The target is a MarR family winged helix-turn-helix transcriptional regulator: MDWQRQLNVLLKPLGLTQPQFAILAVCGWLTRDCEQITQHSIANFTGMDRMHISQIVSRLERDGLIEKRIDPQDQRANLLSLSKEGLAQLRIAMPVVEAFDTAFFVKTASRD

The starting binder is a nanobody, numbered sequentially along its chain: AVQLQASGGGFVQPGGSLRLSCAASGFTSSIYMVGWFRQAPGKEREFVSAIFWDTGLPYYADSVKGRFTISRDNSKNTVYLQMNSLRAEDTATYYCAAAKKPGIFRPSNFDYWGQGTQVTVSS

Folding the sequences together gives this model.
């Protein structure tokens, strides 16, 4: 399936890969109700490999799009949140991804 | 090196329109994307819109989506920002900038900057 490759092309100018966008979007979704979020929360929600999530989160933190802090209730865990820049970049990317998903799905169905 | 010249600013009433131009010269084949940023007094520069140089794929800040349109005239190495339905909060100095590589849409990721052009929206 060509979906991920094409989406990576659209996200590249934004400095994001599809997995990076996915993690940003999940962070935005899970924190909308003031829920605390960890990498474990992301893994449970997405089914993604925890090592892969850790690598993506570290890259997003380095780029200033996600913030980590020590959970005051569990010093072995980090709480994750979108930074102001992370939310802004997500809001730029989201319409592009939504438009692409709609166009891709319709186009694929029409071929069949 | 790339040189950028922004123009087209001015005074306009709320609801009005302006078209900004950003003319690129020099080693323009090195450009990956061109963006517009704006800065109101006492505030940091904020992203407005960007266009991928090769394909013309546009990107917009949430605050301007549906009102602003970015485009490129390849024959003139010029990027335009059509600003419609202008509001008082759009008042700012507008800067065009060019990046040589992909990145998060923040000022530090843009390599070349034009002089600002003032946009003032007031009744």
């Amino acid at each position: 399936m060509d979906w991920q490759r094409q989406l990576n092309v659209l996200l590249k100018p934004l400095g994001l890969t599809q997995p990076q966008f996915a993690i940003l979007a999940v962070c935005g979704w899970l924190t909308r109700d003031c829920e605390q979020i960890t990498q474990h929360s992301i893994a449970n929600f997405t089914g993604m490999d925890r090592m892969h999530i850790s690598q993506i989160v570290s890259r997003l933190e380095r780029d200033g799009l996600i913030e980590k802090r020590i959970d005051p209730q569990d010093q072995r865990a980090n709480l994750l949140s979108l930074s102001k820049e992370g939310l802004a970049q997500l809001r730029i990317a989201m319409p592009v991804v939504e438009a692409f998903d709609t166009a891709f799905f319709v186009k694929t169905a029409s071929r069949d | 090196a790339v040189q950028l010249q922004a123009s087209g600013g001015g005074f306009v009433q709320p609801g009005g329109s302006l078209r900004l131009s950003c003319a690129a010269s020099g080693f323009t084949s090195s450009i990956y994307m061109v963006g517009w940023f704006r800065q109101a007094p006492g505030k940091e520069r904020e992203f407005v819109s960007a266009i991928f140089w090769d394909t013309g794929l546009p990107y917009y800040a949430d605050s301007v989506k549906g009102r602003f349109t970015i485009s490129r005239d390849n024959s003139k190495n010029t990027v335009y920002l059509q600003m419609n339905s202008l509001r008082a909060e759009d008042t700012a100095t507008y800067y065009c900038a060019a990046a040589k590589k992909p990145g998060i849409f923040r000022p530090s990721n843009f390599d070349y900057w034009g002089q600002g052009t003032q946009v003032t929206v007031s009744s």

All structures and changes in binding described here come from computational prediction, not from laboratory measurement.

## Phe105Arg

Swapping Phe105 for arginine in the binder's CDR3 is predicted to weaken binding greatly. Phenylalanine lies against target Pro13, Leu14 and Ile92, and its backbone hydrogen-bonds to target Gln89. With arginine, no reliable binding mode emerges, probably because a charge is poorly accommodated among these nonpolar side chains. The starting design remains the template, the best design so far and the basis for the next swap.

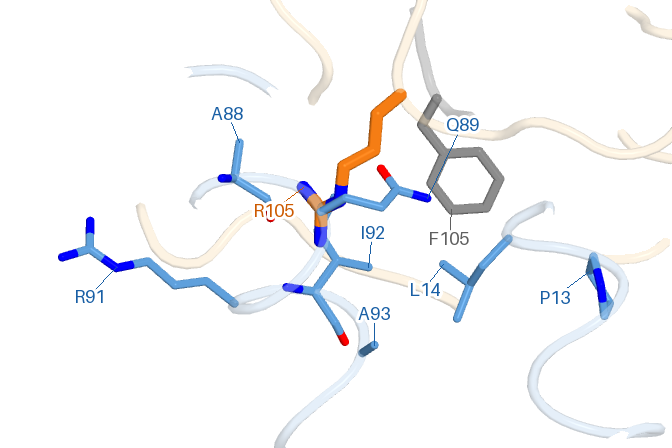
Phe105Arg laid onto the template's pose near target Pro13, Leu14, Gln89 and Ile92, with the old side chain gray, the new one orange and target residues blue. Here and below, any dashes link polar atoms that lie close in one sampled model; the text follows the consensus of the predictions, so the two can differ.

## Ile104Thr

With Ile104Thr, also in CDR3, computed binding goes down sharply. Isoleucine fits against target Gly15, Leu65 and Gln89, whereas the variant cannot be placed with confidence. Threonine keeps the branched shape but is smaller and carries a hydroxyl, which suggests that branching alone cannot replace the lost hydrocarbon surface.

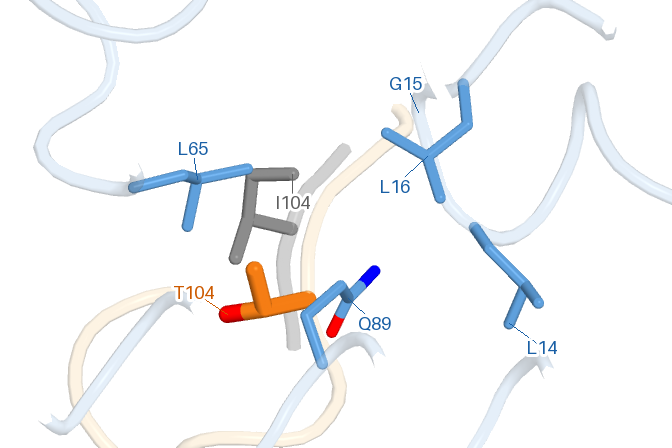
Ile104Thr beside target Gly15, Leu65 and Gln89.

## Ile104Ser

Serine at the same position is expected to reduce affinity severely. The model gives no dependable complex, so what becomes of the contacts with target Gly15, Leu65 and Gln89 is uncertain. Taken with threonine, the result implies that small polar residues serve this site poorly. Ile104 stays.

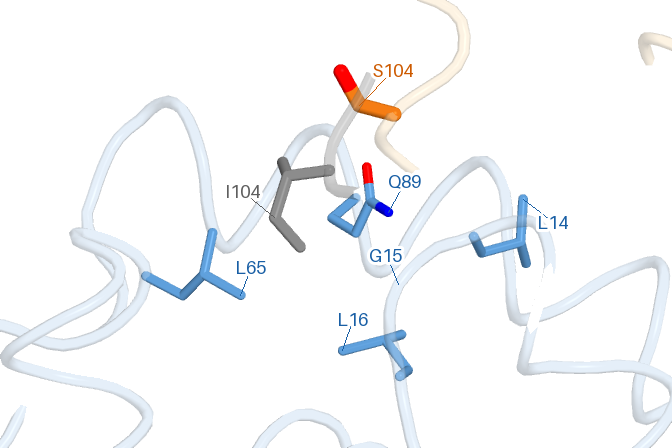
Ile104Ser with target Gly15, Leu16, Leu65 and Gln89.

## Tyr32Gly

In CDR1, Tyr32Gly is predicted to destabilize the complex markedly. The tyrosine rests against target Pro13, and aromatic rings are often good partners for proline. Glycine removes that surface and frees the backbone, and either effect could explain why the variant has no well-defined position on the target. The template is unchanged.

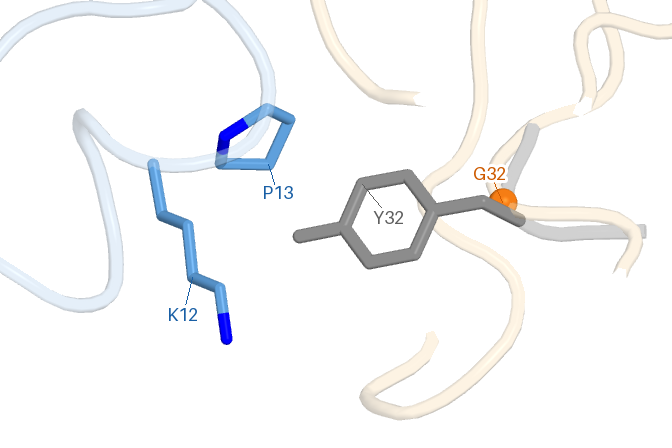
Tyr32Gly next to target Lys12 and Pro13.

## Arg106Leu

The CDR3 variant Arg106Leu is far inferior by the score. Arginine forms a salt bridge with target Glu85 and a hydrogen bond to the backbone of target Asp63. A leucine side chain can supply neither, a likely reason that the predicted complex becomes unreliable. Arg106 is retained.

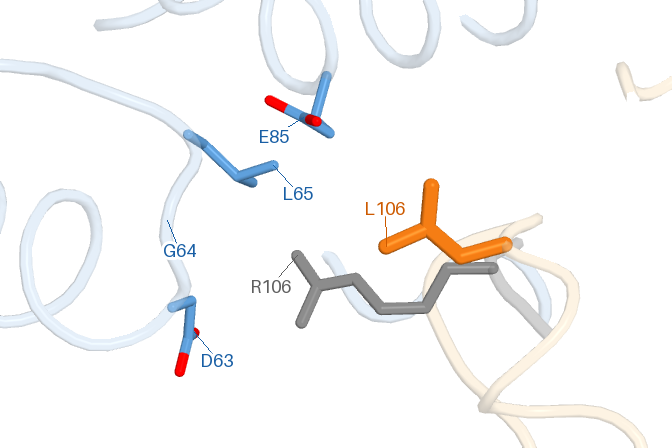
Arg106Leu among target Asp63, Gly64, Leu65 and Glu85.

## Phe105Leu

Leucine in place of the binder's Phe105 is predicted to strengthen binding. It keeps the contacts with target Leu14 and Ile92 and the backbone hydrogen bond to target Gln89, but no longer reaches target Pro13. Elsewhere, binder Tyr59 loses its hydrogen bond to the backbone of target Leu10. These losses do not explain a gain, though a smaller uncharged side chain may seat the loop more comfortably. This variant becomes the template.

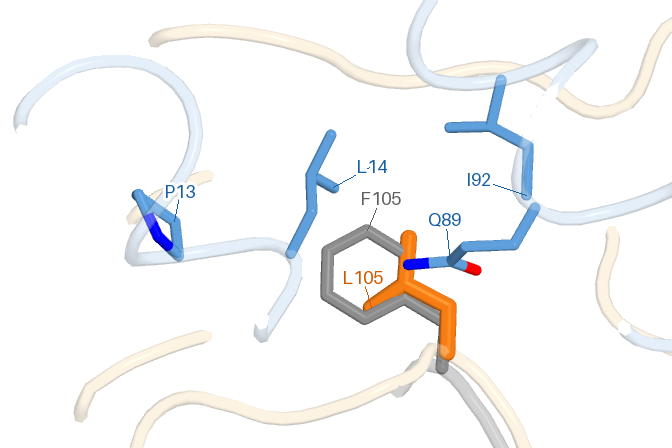
Phe105Leu with target Pro13, Leu14, Gln89 and Ile92.

## Ile104Phe

On the Leu105 template, Ile104Phe makes computed binding go down steeply. Isoleucine here touches target Gly15, Leu16, Leu65 and Gln89, while the phenylalanine variant finds no convincing placement. Nonpolar character is apparently not enough, and a broad, rigid ring may be the wrong shape for the site. The swap is dropped.

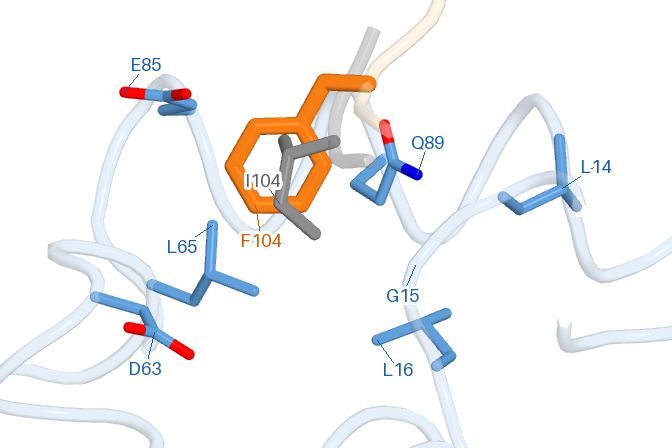
Ile104Phe near target Gly15, Leu16, Leu65 and Gln89.

## Phe52Leu

In CDR2, Phe52Leu is expected to enhance affinity greatly. Both side chains lie against target Pro13, so the contacts do not account for the difference. One possibility is that leucine fits more easily among the other binder residues gathered around that proline. The template now carries both Leu52 and Leu105.

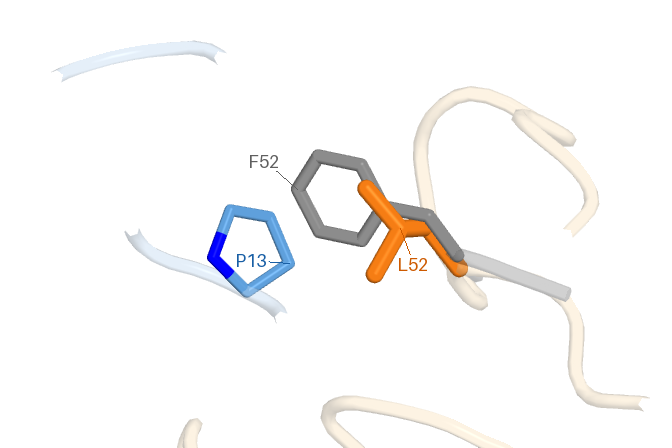
Phe52Leu beside target Pro13.

## Pro102Gly

Computed binding stays about level with the CDR3 swap Pro102Gly. Proline sits against target Lys12 and Pro13, which glycine only grazes, and binder Lys65 in the framework gains a hydrogen bond to the backbone of target Arg91. Either the proline's contacts contribute little or the new bond offsets their loss. With no clear gain, the template keeps Pro102.

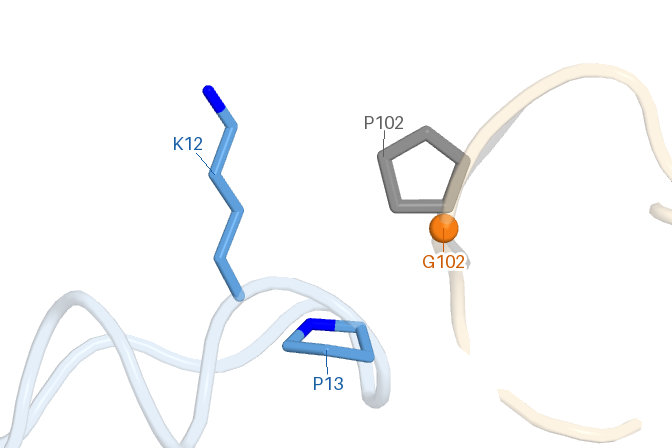
Pro102Gly next to target Lys12 and Pro13.

## Tyr59Asn

Replacing Tyr59 with asparagine in CDR2 is predicted to destabilize the complex severely. The tyrosine spans a nonpolar patch formed by target Pro13, Leu14, Ile92 and Val96. A short polar amide is probably unable to cover that surface, and the variant yields no trustworthy docking geometry. It is not carried forward.

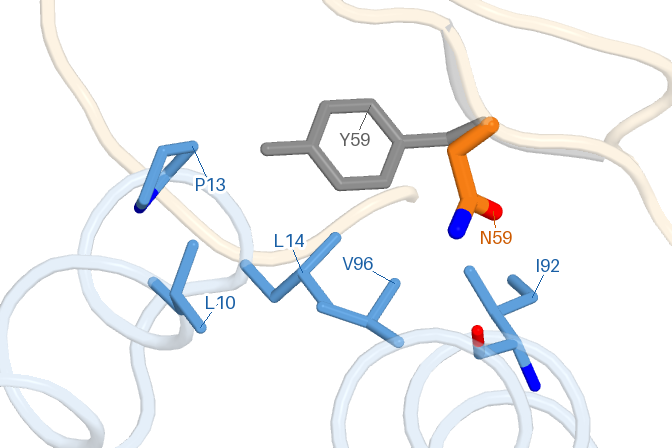
Tyr59Asn laid onto the template's pose, with target Leu10, Pro13, Leu14, Ile92 and Val96.

## Tyr59Phe

Tyr59Phe is roughly equal to the template by the score. Phenylalanine covers the same target residues, Pro13, Leu14, Ile92 and Val96. Set beside the asparagine variant, this suggests that the ring does the work and the hydroxyl is dispensable. Tyr59 remains in the template.

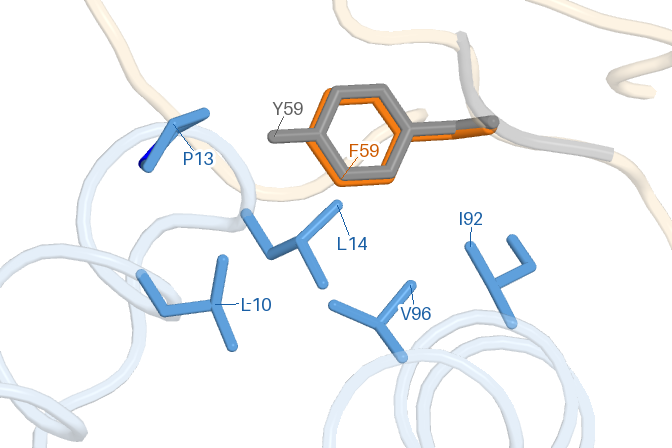
Tyr59Phe with target Pro13, Leu14, Ile92 and Val96.

## Pro102Met

Methionine at binder position 102 is predicted to weaken binding. Like proline, it contacts target Lys12 and Pro13, and binder Tyr59 even regains its hydrogen bond to the backbone of target Leu10. The contacts leave the decline unexplained. Since glycine is tolerated, added bulk is a likelier cause than the loss of proline's rigidity. The swap is set aside.

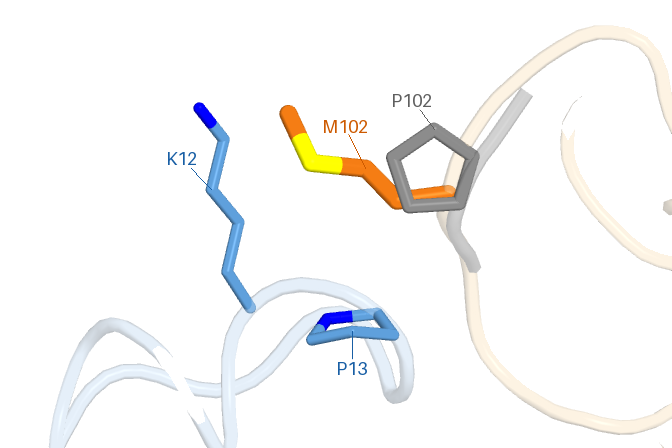
Pro102Met beside target Lys12 and Pro13.

## Pro102Ile

With Pro102Ile, computed binding goes down by a wide margin. Isoleucine still meets target Lys12 and Pro13, but nearby hydrogen bonds disappear: that between the backbones of binder Gly103 and target Pro13, and that from the backbone of binder Leu105 to target Gln89. A side chain that branches close to the main chain may push CDR3 out of register. Proline stays.

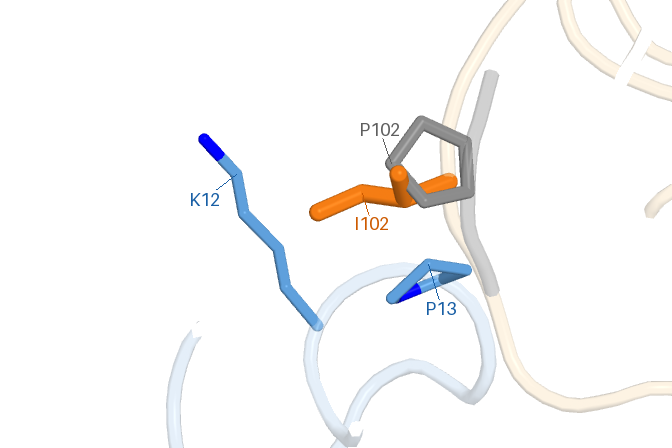
Pro102Ile with target Lys12 and Pro13.

## Leu105Asp

The CDR3 swap Leu105Asp is expected to reduce affinity drastically. Leucine nestles against target Leu14 and Ile92 with its backbone bonded to target Gln89, whereas aspartate leaves the binding mode unresolved. Charges of both signs now fare badly here, consistent with the cost of stripping water from an ion beside nonpolar residues. The template keeps leucine.

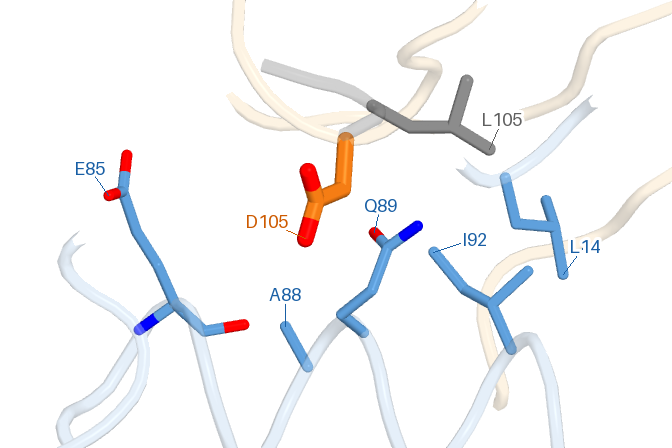
Leu105Asp laid onto the template's pose near target Leu14, Glu85, Gln89 and Ile92.

## Leu105Tyr

Leu105Tyr is far inferior to the template by the score. Tyrosine preserves leucine's contacts, touches target Pro13 and hydrogen-bonds to that residue's backbone. However, binder Gly103 loses its own backbone bond to target Pro13, and binder Ile104 loses contact with target Gly15. The large ring seems to gain its contacts at the expense of the rest of the loop, and the swap is not kept.

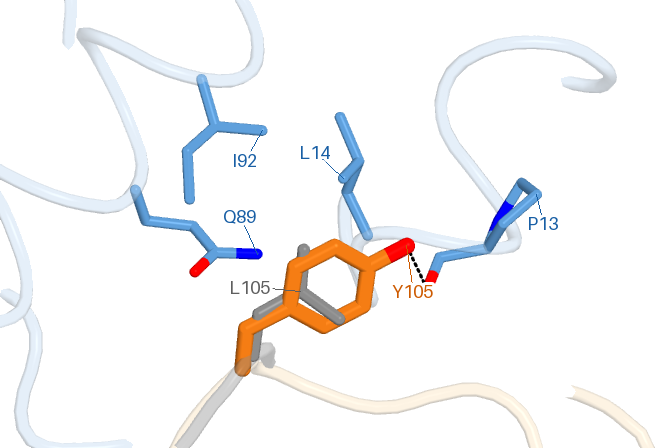
Leu105Tyr among target Pro13, Leu14, Gln89 and Ile92.

## Arg106Asn

Asparagine in place of the binder's Arg106 is predicted to destabilize the complex. Arginine lies along target Glu85, pairs with its charge and hydrogen-bonds to the backbone of target Asp63. Asparagine makes no lasting contact with the target. Together with the leucine variant, this points to a need for reach and positive charge, which polarity alone does not meet. Arg106 stays.

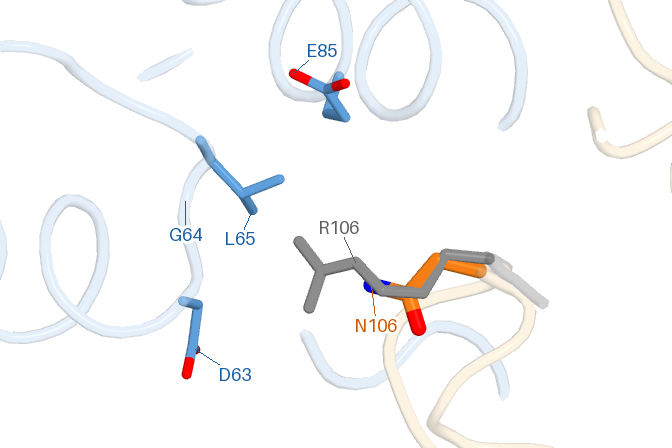
Arg106Asn near target Asp63, Gly64, Leu65 and Glu85.

## Ile104Phe with Leu52

Repeated on the template that includes Leu52, Ile104Phe is predicted to weaken binding, plainly but less severely than before. This time a complex can be modelled. The ring keeps isoleucine's contacts with target Gly15, Leu16 and Leu65, but touches target Asp63 and leaves target Gln89. That shift suggests a poorer fit for the ring than for the aliphatic side chain, and Ile104 is retained.

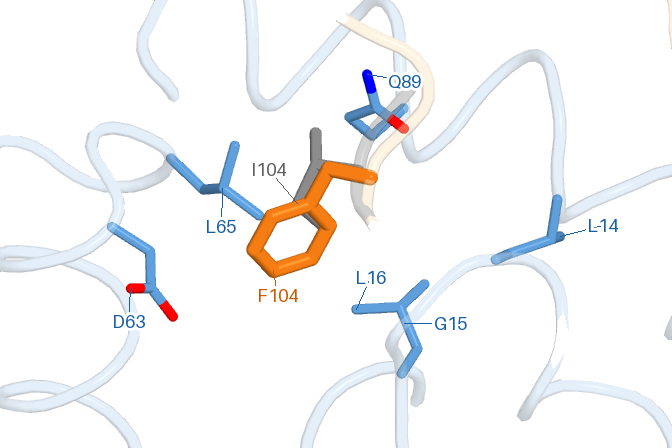
Ile104Phe with target Gly15, Leu16, Asp63, Leu65 and Gln89.

## Leu105Thr

Leu105Thr leaves computed binding essentially unchanged. Threonine gives up leucine's nonpolar contacts with target Leu14 and Ile92, and a side-chain hydrogen bond to target Gln89 takes the place of the backbone one. Binder Tyr59 also recovers its bond to the backbone of target Leu10. The polar gains may balance the lost packing, so this position appears not to require a strictly hydrophobic residue. The template stands.

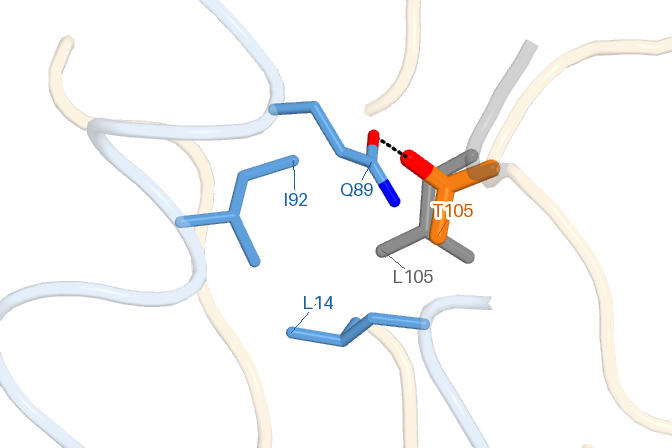
Leu105Thr beside target Leu14, Gln89 and Ile92.

## What the target asks of a binder

The best design overall carries Phe52Leu and Phe105Leu. It is far superior to the starting design by the score, and its interface is predicted with confidence.

Its sequence is: AVQLQASGGGFVQPGGSLRLSCAASGFTSSIYMVGWFRQAPGKEREFVSAILWDTGLPYYADSVKGRFTISRDNSKNTVYLQMNSLRAEDTATYYCAAAKKPGILRPSNFDYWGQGTQVTVSS

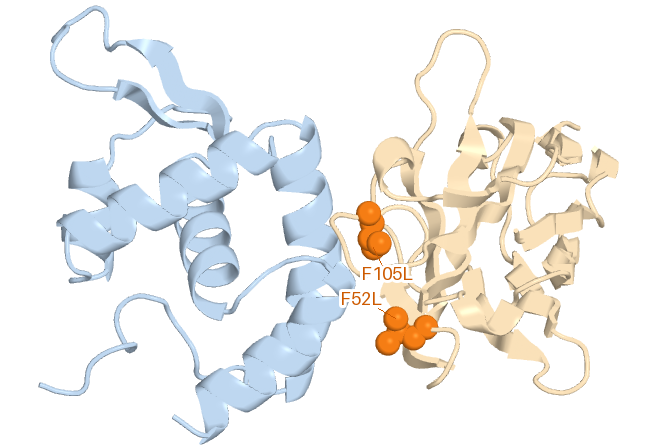
The whole final complex, with the target pale blue, the binder pale orange and the changed side chains, Leu52 and Leu105, as orange spheres.

The predictions favor a binder that surrounds target Pro13 and covers the nonpolar surface extending to target Leu14, Ile92 and Val96. On the binder, this calls for an aromatic ring at position 59, either tyrosine or phenylalanine, along with tyrosine over glycine at 32 and leucine over phenylalanine at 52. Binder Met33, Phe47, Asp62 and Lys65 also touch the target, but no variant tests their importance.

In the binder's CDR3, position 104 does best with isoleucine, ahead of both small polar residues and phenylalanine. Position 105 favors a compact uncharged side chain, leucine or threonine. Position 106 favors arginine, which reaches target Glu85 and the backbone of target Asp63. Position 102 accepts proline or glycine.

The changes to avoid, by these predictions, are charge or aromatic bulk at binder position 105, larger side chains at 102, and loss of the rings at 32 and 59 or of the arginine at 106. Added contacts do not assure better computed binding, particularly when they come at the cost of the backbone hydrogen bond between binder Gly103 and target Pro13.